# Side-chain swaps in a nanobody against an Agaricineae RNase III domain-containing protein

The target was an RNase III domain-containing protein from Agaricineae, possibly a single domain of it.

Target sequence: MQRSVVALIHSRDFSFALPPLTQRAWPMLCDDLDRERLEFLGDALIGSAISEILFHCRPNEGPGFYTNARMVLVANSTFAHLMQKVGLFELCGTAKKAGDAFETVLAAFHHEFGPQAFQTYLRKSFSPLIESVGSACDRYQCV

Starting nanobody, numbered sequentially along the chain: QVQLQESGGGLVQAGGSLRLSCAASGNTSNLYAMGWYRQAPGKEREFVAAIIFVGNTKYADSVKGRFTISRDNAKNTVYLQMNSLKPEDTAVYYCASNKGEYWGQGTQVTVSS

Modelled complex:
Amino acid sequence: MQRSVVALIHSRDFSFALPPLTQRAWPMLCDDLDRERLEFLGDALIGSAISEILFHCRPNEGPGFYTNARMVLVANSTFAHLMQKVGLFELCGTAKKAGDAFETVLAAFHHEFGPQAFQTYLRKSFSPLIESVGSACDRYQCV
Amino acid sequence: QVQLQESGGGLVQAGGSLRLSCAASGNTSNLYAMGWYRQAPGKEREFVAAIIFVGNTKYADSVKGRFTISRDNAKNTVYLQMNSLKPEDTAVYYCASNKGEYWGQGTQVTVSS
Repeated sequence: MQRSVVALIHSRDFSFALPPLTQRAWPMLCDDLDRERLEFLGDALIGSAISEILFHCRPNEGPGFYTNARMVLVANSTFAHLMQKVGLFELCGTAKKAGDAFETVLAAFHHEFGPQAFQTYLRKSFSPLIESVGSACDRYQCV
Repeated sequence: QVQLQESGGGLVQAGGSLRLSCAASGNTSNLYAMGWYRQAPGKEREFVAAIIFVGNTKYADSVKGRFTISRDNAKNTVYLQMNSLKPEDTAVYYCASNKGEYWGQGTQVTVSS
């Protein structure tokens, strides 16, 4: 599961981009407290959105599959690999800091553009990763 | 689609200070990072400093402790505060976005002995 997701992220055929932000996001991203609040919010928002996508895309699976898949998809290490793909990992320094930055950006996107845009972004961006987790799980007795 | 405009270059004595500015305009919705590179005559362009949208910074070893990159809370603008300048810092300083996807025209910094 984890290896399959990491291999996909670094493949030449996988593309990823951070969500668009406007000048409205900058004031919050520049303030230390607001960044921490966004990070806290982003952690919960991403987990909720991924859970909803799993629920709809894998309706014949059970909560055990959803829990295991979500654990991989929202791991700080997964976010760190995504940040490496877009060329920002070295500026973050650690997997934890890269994951925190990723959560912060996604929360700022949710705050600026609303929950519908957020869900649509995650569905589009994470669909290949969700398929990768399902394929690895099917291969190792998850189906 | 992004335009970068540097300002603040000039002539300064060794030990002095200078502040560079870089304003981004155009379609800035996908700007993740902004930073500074420099190029002295006859040398390759080298990394100086960068900042990402969440405030994390990185510096070349040669400028750590002397240069500070920062950004404007309300604008797509970054600054490079250069203190304790040395003649070796003499170069054209370029603003760049997203690790060199877009470049400014450059601003000359000359540090005299």

All structures and binding outcomes here were computed predictions, with no affinity measurements behind them.

## Trial 1: Y32G and V54M

The binder's Y32, in CDR1, lay against target L18 and L88, and its V54, in CDR2, against target A101 and T104. Once Y32G and V54M were made, the binder was predicted to grip more loosely than the starting design, which remained the incumbent. The variant could not be placed reliably on the target. Removing an aromatic ring from between two leucines was a plausible cost, though the methionine may have contributed.

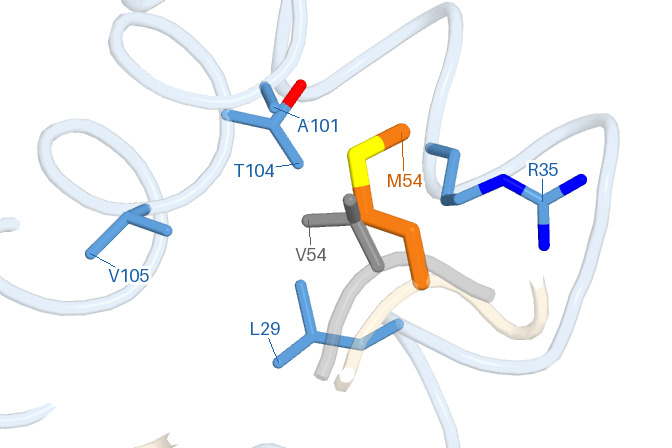
V54M beside target A101, T104 and V105, with the old side chain gray, the new one orange and target residues blue. Each close-up shows one of several predicted models, with close polar atoms joined by dashes; the discussion ignores those that don't recur across predictions.

## Trial 2: T28R and S29K

T28R and S29K put two positive charges into CDR1. Binder T28 had grazed target L21, while S29 touched target P20 and shared a backbone hydrogen bond with L21. For this variant, binding was expected to be weaker than the incumbent's. No dependable arrangement emerged, but long, charged side chains may have suited this nonpolar stretch of target loop poorly.

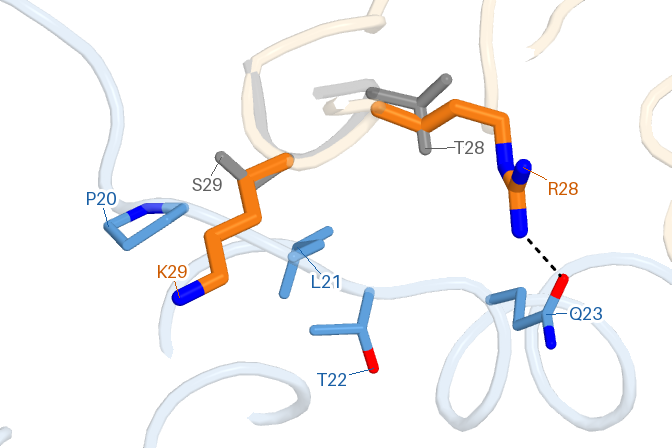
T28R and S29K near target P20, L21, T22 and Q23.

## Trial 3: S29P and Y32K

Binder S29, beside target P20 and L21, became proline, and Y32, against target L18 and L88, became lysine. Placed in the incumbent, the pair shifted predicted binding unfavorably. The new contacts were uncertain, and either swap could have been responsible: proline cannot donate a backbone hydrogen bond, and lysine would bring a charge among leucines.

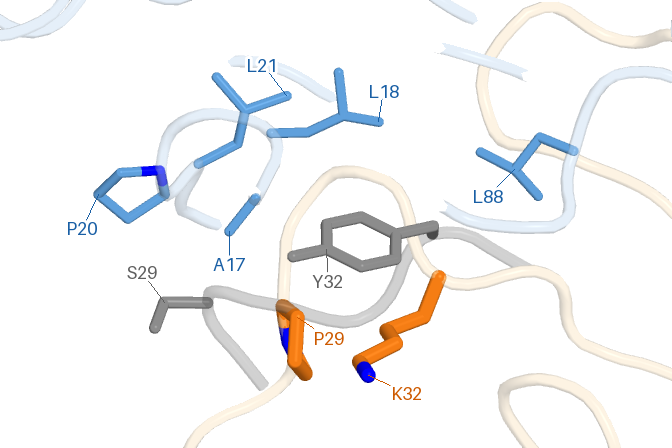
S29P and Y32K, overlaid on the earlier design's pose, near target L18, P20, L21 and L88.

## Trial 4: S29K and A50K

Lysines replaced binder S29, next to target P20 and L21, and A50, a CDR2 residue resting on target L91. The variant was modelled as a worse binder than the incumbent. Its position on the target was unresolved. Both sites faced nonpolar residues, where burying a charge would probably be costly.

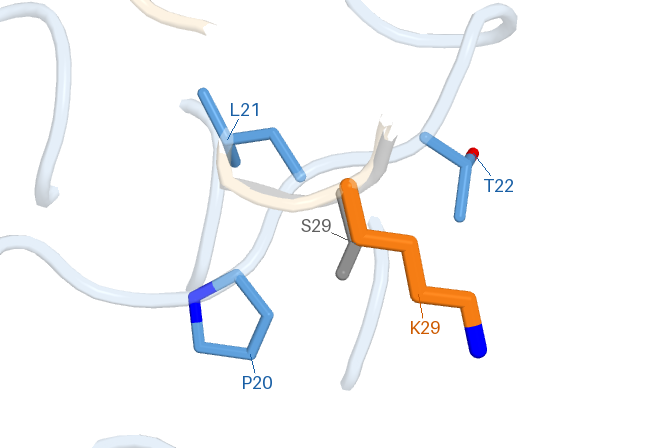
S29K beside target P20, L21 and T22.

## Trial 5: F53L and V54Y

F53L and V54Y altered adjacent CDR2 residues facing target helices, where F53 met L29 and V105, and V54 met A101 and T104. In predicted binding, the swaps made the nanobody inferior to the incumbent. Without a trustworthy complex, the loss of a ring at binder position 53 could not be separated from the arrival of a large, polar-tipped one at 54.

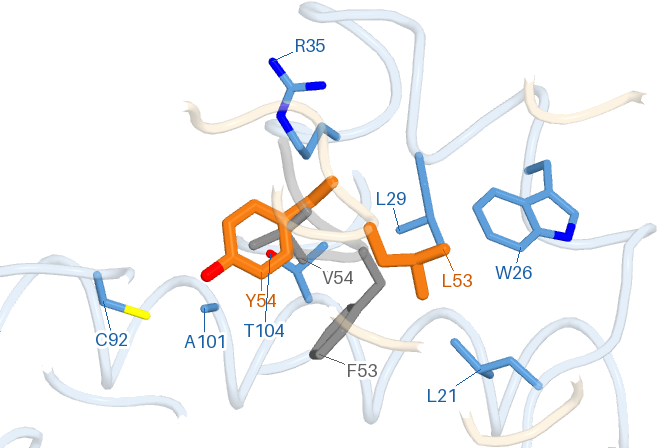
F53L and V54Y among target W26, L29, R35, A101 and T104.

## Trial 6: S29D and Y32D

Aspartates replaced binder S29, which adjoined target P20 and L21, and Y32, which covered target L18 and L88. Upon these swaps, the complex was predicted to form less readily than the incumbent's. Its geometry remained uncertain. Negative charge in CDR1 had fared no better than positive, consistent with a surface that favored uncharged partners.

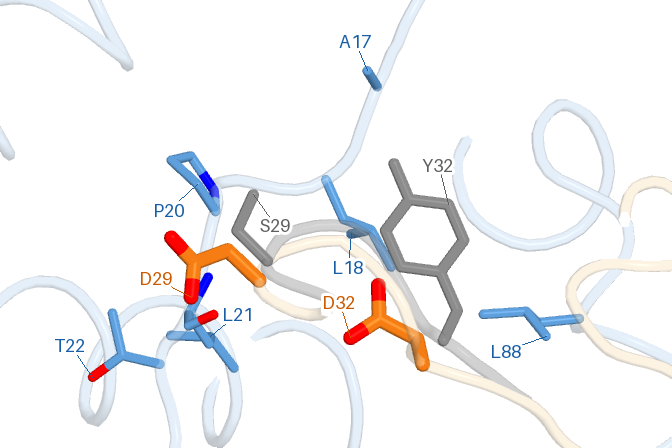
S29D and Y32D, superimposed on the earlier design's pose, near target L18, P20, L21 and L88.

## Trial 7: T28I and F53L

Binder T28 only brushed target L21, whereas F53 leaned on target L29 and V105. With T28I and F53L made, the modelled grip was about as tight as the incumbent's, and neither swap was kept. I28 made no lasting contact, while L53 settled against target L21, W26 and L29. An aliphatic side chain apparently could serve at 53, making V54Y the likelier liability in trial 5.

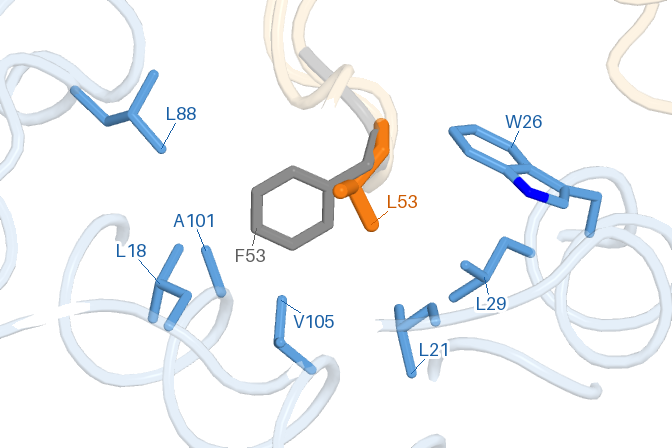
F53L among target L21, W26, L29 and V105.

## Trial 8: V54I and N98V

V54I enlarged the binder residue touching target A101 and T104, and N98V changed a CDR3 residue with no stable contact. For this variant, binding was expected to be stronger than the incumbent's, and both swaps were carried forward.

I54 lay against target R35 and A101, its backbone hydrogen-bonding to R35, and V98 reached target L91. Elsewhere, binder Y32 gained target W26 and V105, and binder I52 gained target L88. Broader hydrophobic contact probably helped, though neither swap could be credited alone.

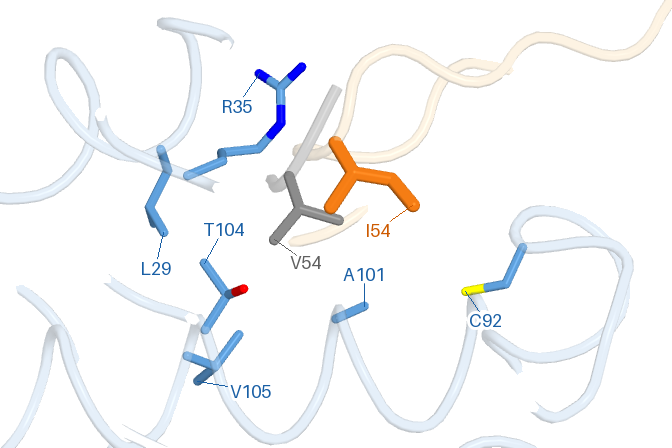
V54I near target R35, C92, A101 and T104.

## Trial 9: Y32Q and I52L

In the new incumbent, binder Y32 touched target L18, L21, W26, L88 and V105 and hydrogen-bonded to the P19 backbone, while I52 met target L88 and L91. Introducing Y32Q and I52L shifted computed binding unfavorably. No reliable structure resulted. Glutamine could offer a hydrogen bond but presumably not the ring's broad surface, and leucine's different branching may also have mattered.

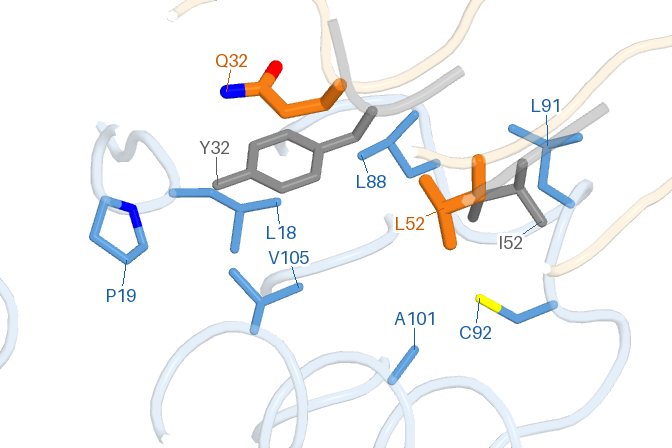
Y32Q and I52L with target L18, P19, L88, L91 and V105.

## Trial 10: L31I and A50P

L31I changed a binder residue that skimmed target W26, and A50P one that sat against target L91. The variant was predicted to be a worse binder than the incumbent. Its contacts could not be established. Proline may have distorted the strand entering CDR2, although this trial alone could not clear L31I.

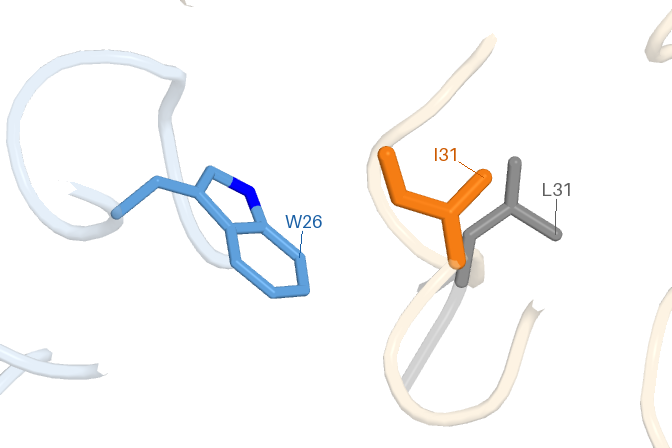
L31I beside target W26.

## Trial 11: S29L and I54F

Binder S29, now touching target P20, became leucine, and I54, against target R35 and A101, became phenylalanine. In modelled binding, the pair made the nanobody superior to the incumbent, which it replaced.

The binder's L29 contacted both P20 and L21 of the target. F54 met target R35, C92 and A101, without the earlier hydrogen bond to R35, and binder V98 lost target L91. Added nonpolar contact may have outweighed these losses, but each swap's share was unknown.

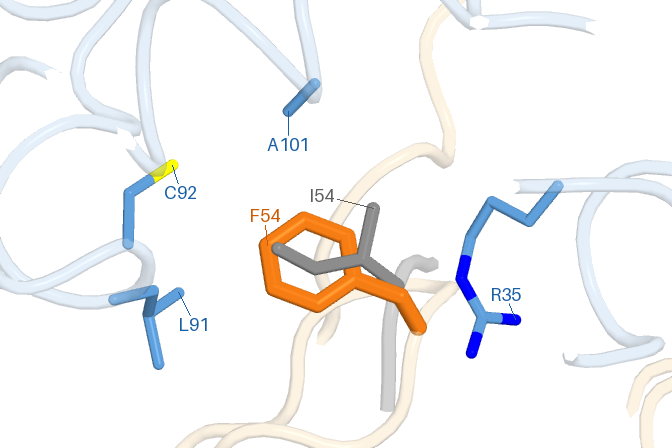
I54F among target R35, L91, C92 and A101.

## Trial 12: F54V and N56D

Binder F54 rested on target R35, C92 and A101, and N56, also in CDR2, hydrogen-bonded to the backbone of target L91. Upon F54V and N56D, the complex was predicted to form far less readily than the incumbent's. No convincing binding mode was found. Aspartate lacks the amide that can donate to a backbone carbonyl, a plausible cause, though the smaller valine may also have surrendered contact.

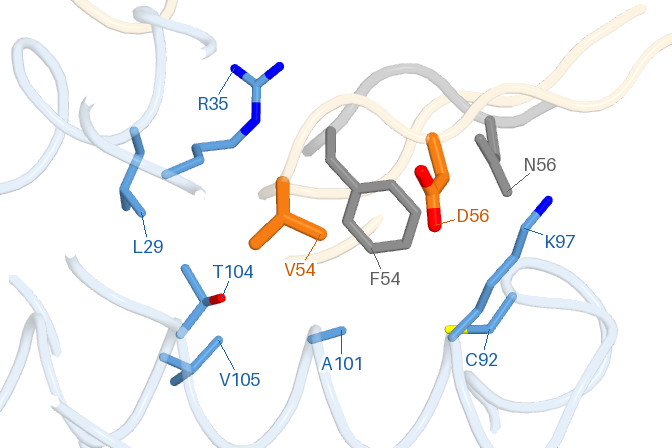
F54V and N56D near target R35, C92, K97 and A101.

## Trial 13: Y32F and T57I

Binder Y32 lay among target L18, L21, W26 and V105, hydrogen-bonded to the P19 backbone, while T57 scarcely reached target L91. Once Y32F and T57I were made, the predicted grip was far looser than the incumbent's. The variant's placement was doubtful. Because phenylalanine retained the ring, the result hinted that the tyrosine hydroxyl mattered, but T57I was never tested alone.

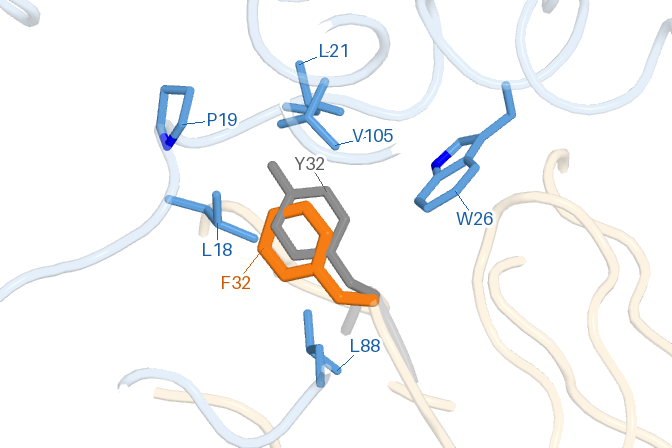
Y32F among target L18, P19, L21, W26 and V105.

## Trial 14: N56F and T57S

N56F replaced the binder amide bonded to the backbone of target L91, and T57S trimmed a neighbor in marginal contact with that leucine. For this variant, binding was expected to be far weaker than the incumbent's. No new contacts could be trusted. As in trial 12, losing the asparagine's hydrogen bond was a reasonable but unproven explanation.

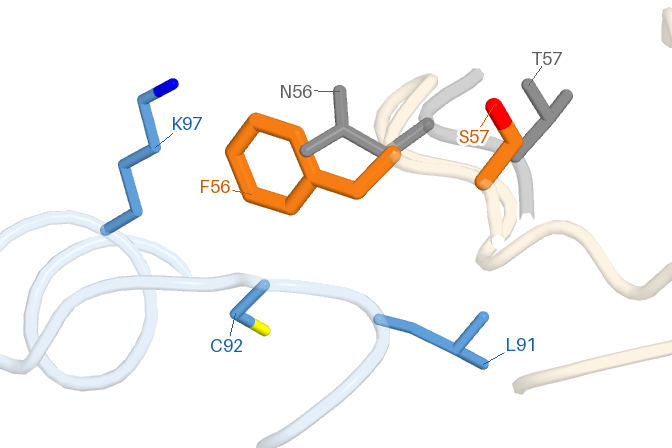
N56F and T57S beside target L91, C92 and K97.

## Trial 15: A50F and K99V

Binder A50 abutted target L91, while K99, in CDR3, touched target V86 and hydrogen-bonded to the K85 backbone. Placed in the incumbent, A50F and K99V shifted predicted binding sharply for the worse. The complex was poorly defined. Phenylalanine may have crowded target L91, and valine could not have matched lysine's reach or polar tip.

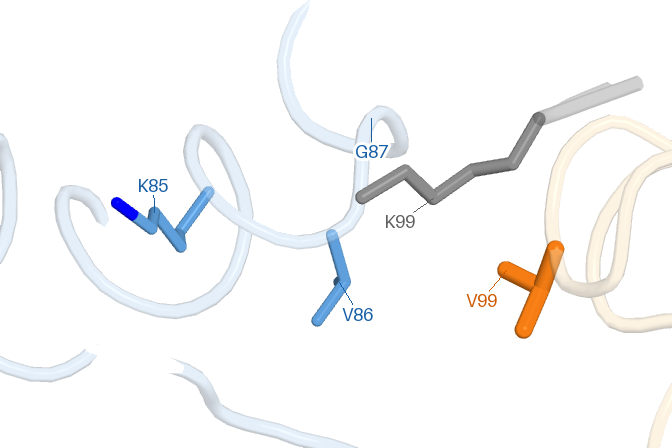
K99V, laid over the earlier design's pose, near target K85, V86 and G87.

## Trial 16: L31I and F54I

L31I altered the binder residue at the edge of target W26, and F54I returned isoleucine to the site facing target R35, C92 and A101. The variant was computed to be a far better binder than the incumbent and took its place.

I31 still only grazed target W26, and I54 touched target R35 and C92. Binder L29 gained target W26 and a backbone-to-backbone hydrogen bond with L21 while leaving P20; binder F53 gained target R35, and Y32 lost target W26. The local contacts did not explain so large a gain, which may have reflected a resettling of both loops. The result also pointed to A50P as the likelier problem in trial 10.

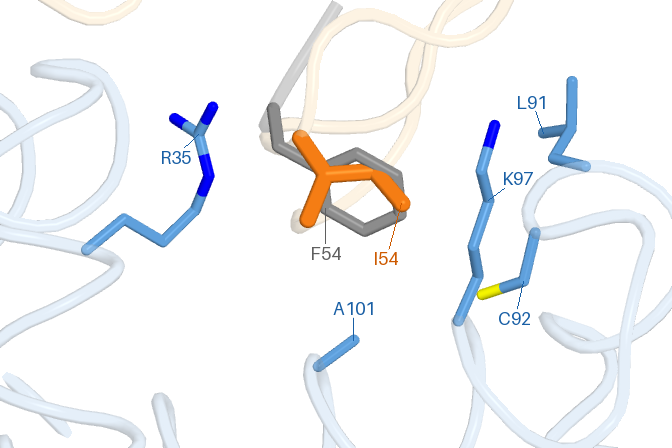
F54I among target R35, L91, C92 and A101.

## Trial 17: A50N and I52L

A50N and I52L changed two binder residues touching target L91, with I52 also meeting target L88. In predicted binding, they made the nanobody far inferior to the incumbent. No credible arrangement was obtained. The fit around L91 may have required both alanine's small size and isoleucine's shape, as every variant altering either had fared worse.

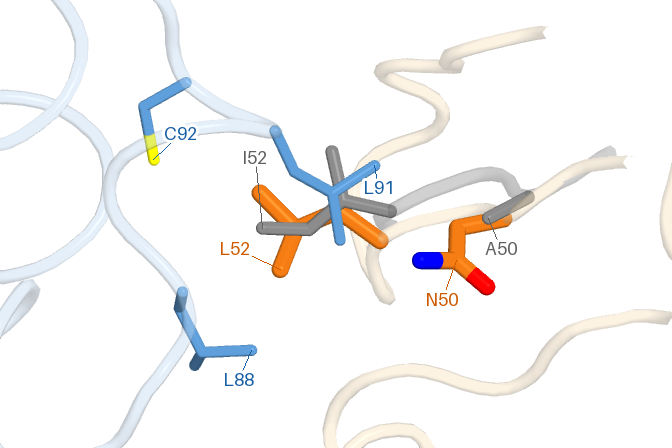
A50N and I52L beside target L88, L91 and C92.

## Trial 18: Y32I and N56P

Binder Y32 contacted target L18, L21 and V105 and bonded to the P19 backbone, while N56 bonded to the backbones of target L91 and C92. Upon Y32I and N56P, the complex was expected to form far less readily, and the incumbent stood. The new contacts were indeterminate, but removing both hydrogen-bonding side chains probably loosened CDR1 and CDR2 together.

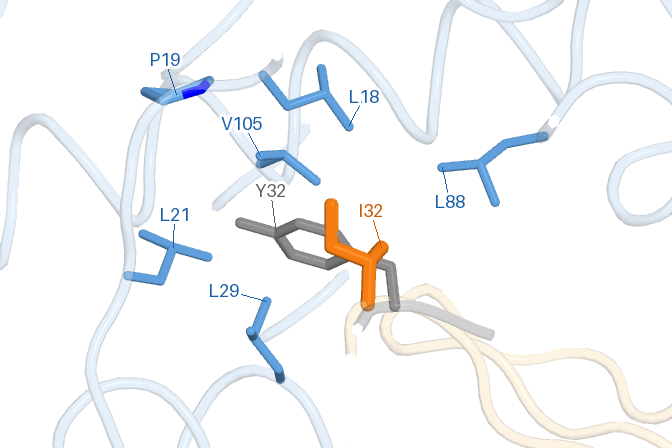
Y32I among target L18, P19, L21 and V105.

## The resulting design and what the predictions favored

The best design came from trial 16. It carried S29L, L31I, V54I and N98V, and was predicted to bind far better than the starting nanobody, through a confidently modelled interface.

Final sequence: QVQLQESGGGLVQAGGSLRLSCAASGNTLNIYAMGWYRQAPGKEREFVAAIIFIGNTKYADSVKGRFTISRDNAKNTVYLQMNSLKPEDTAVYYCASVKGEYWGQGTQVTVSS

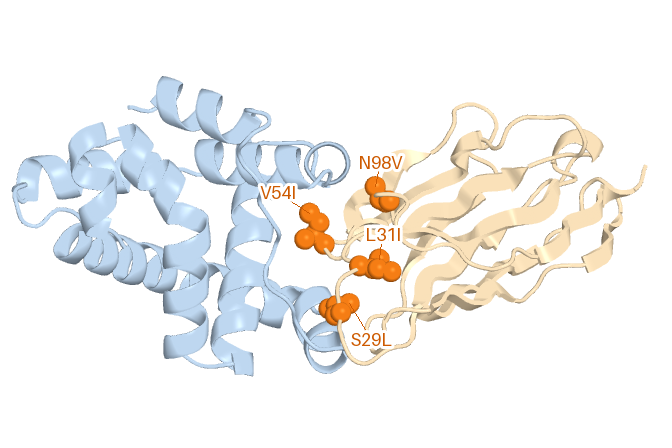
The whole final complex, with the target pale blue, the binder pale orange and side chains differing from the start as orange spheres.

The predictions favored a largely hydrophobic binding surface secured by hydrogen bonds to the target's backbone, although paired swaps left each single-residue preference an inference. In CDR1, they favored leucine at 29, lying along target L21, T22, Q23 and W26, and tyrosine at 32, whose ring met target L18, L21 and V105 and which also bonded to the P19 backbone. Isoleucine at 31 accompanied a large gain while making little contact itself.

In CDR2, the preferred residues were a small alanine at 50 against target L91, isoleucine at 52 against L88 and L91, and asparagine at 56 bonding to the L91 and C92 backbones. Position 53 suited a hydrophobe facing target W26 and L29, with phenylalanine retained and leucine apparently tolerated. At 54, isoleucine against target R35 and C92 belonged to the best combination, though phenylalanine was also accommodated. Around this core, binder V98 and K99 touched target L91 and V86 respectively, and framework residues R71, D72, N73, K75 and N76, never varied, engaged target W26 or C30.

The predictions disfavored variants that brought charge into CDR1, placed proline at 29, 50 or 56, enlarged A50, or replaced the binder's Y32, I52 or N56, even with a close chemical relative.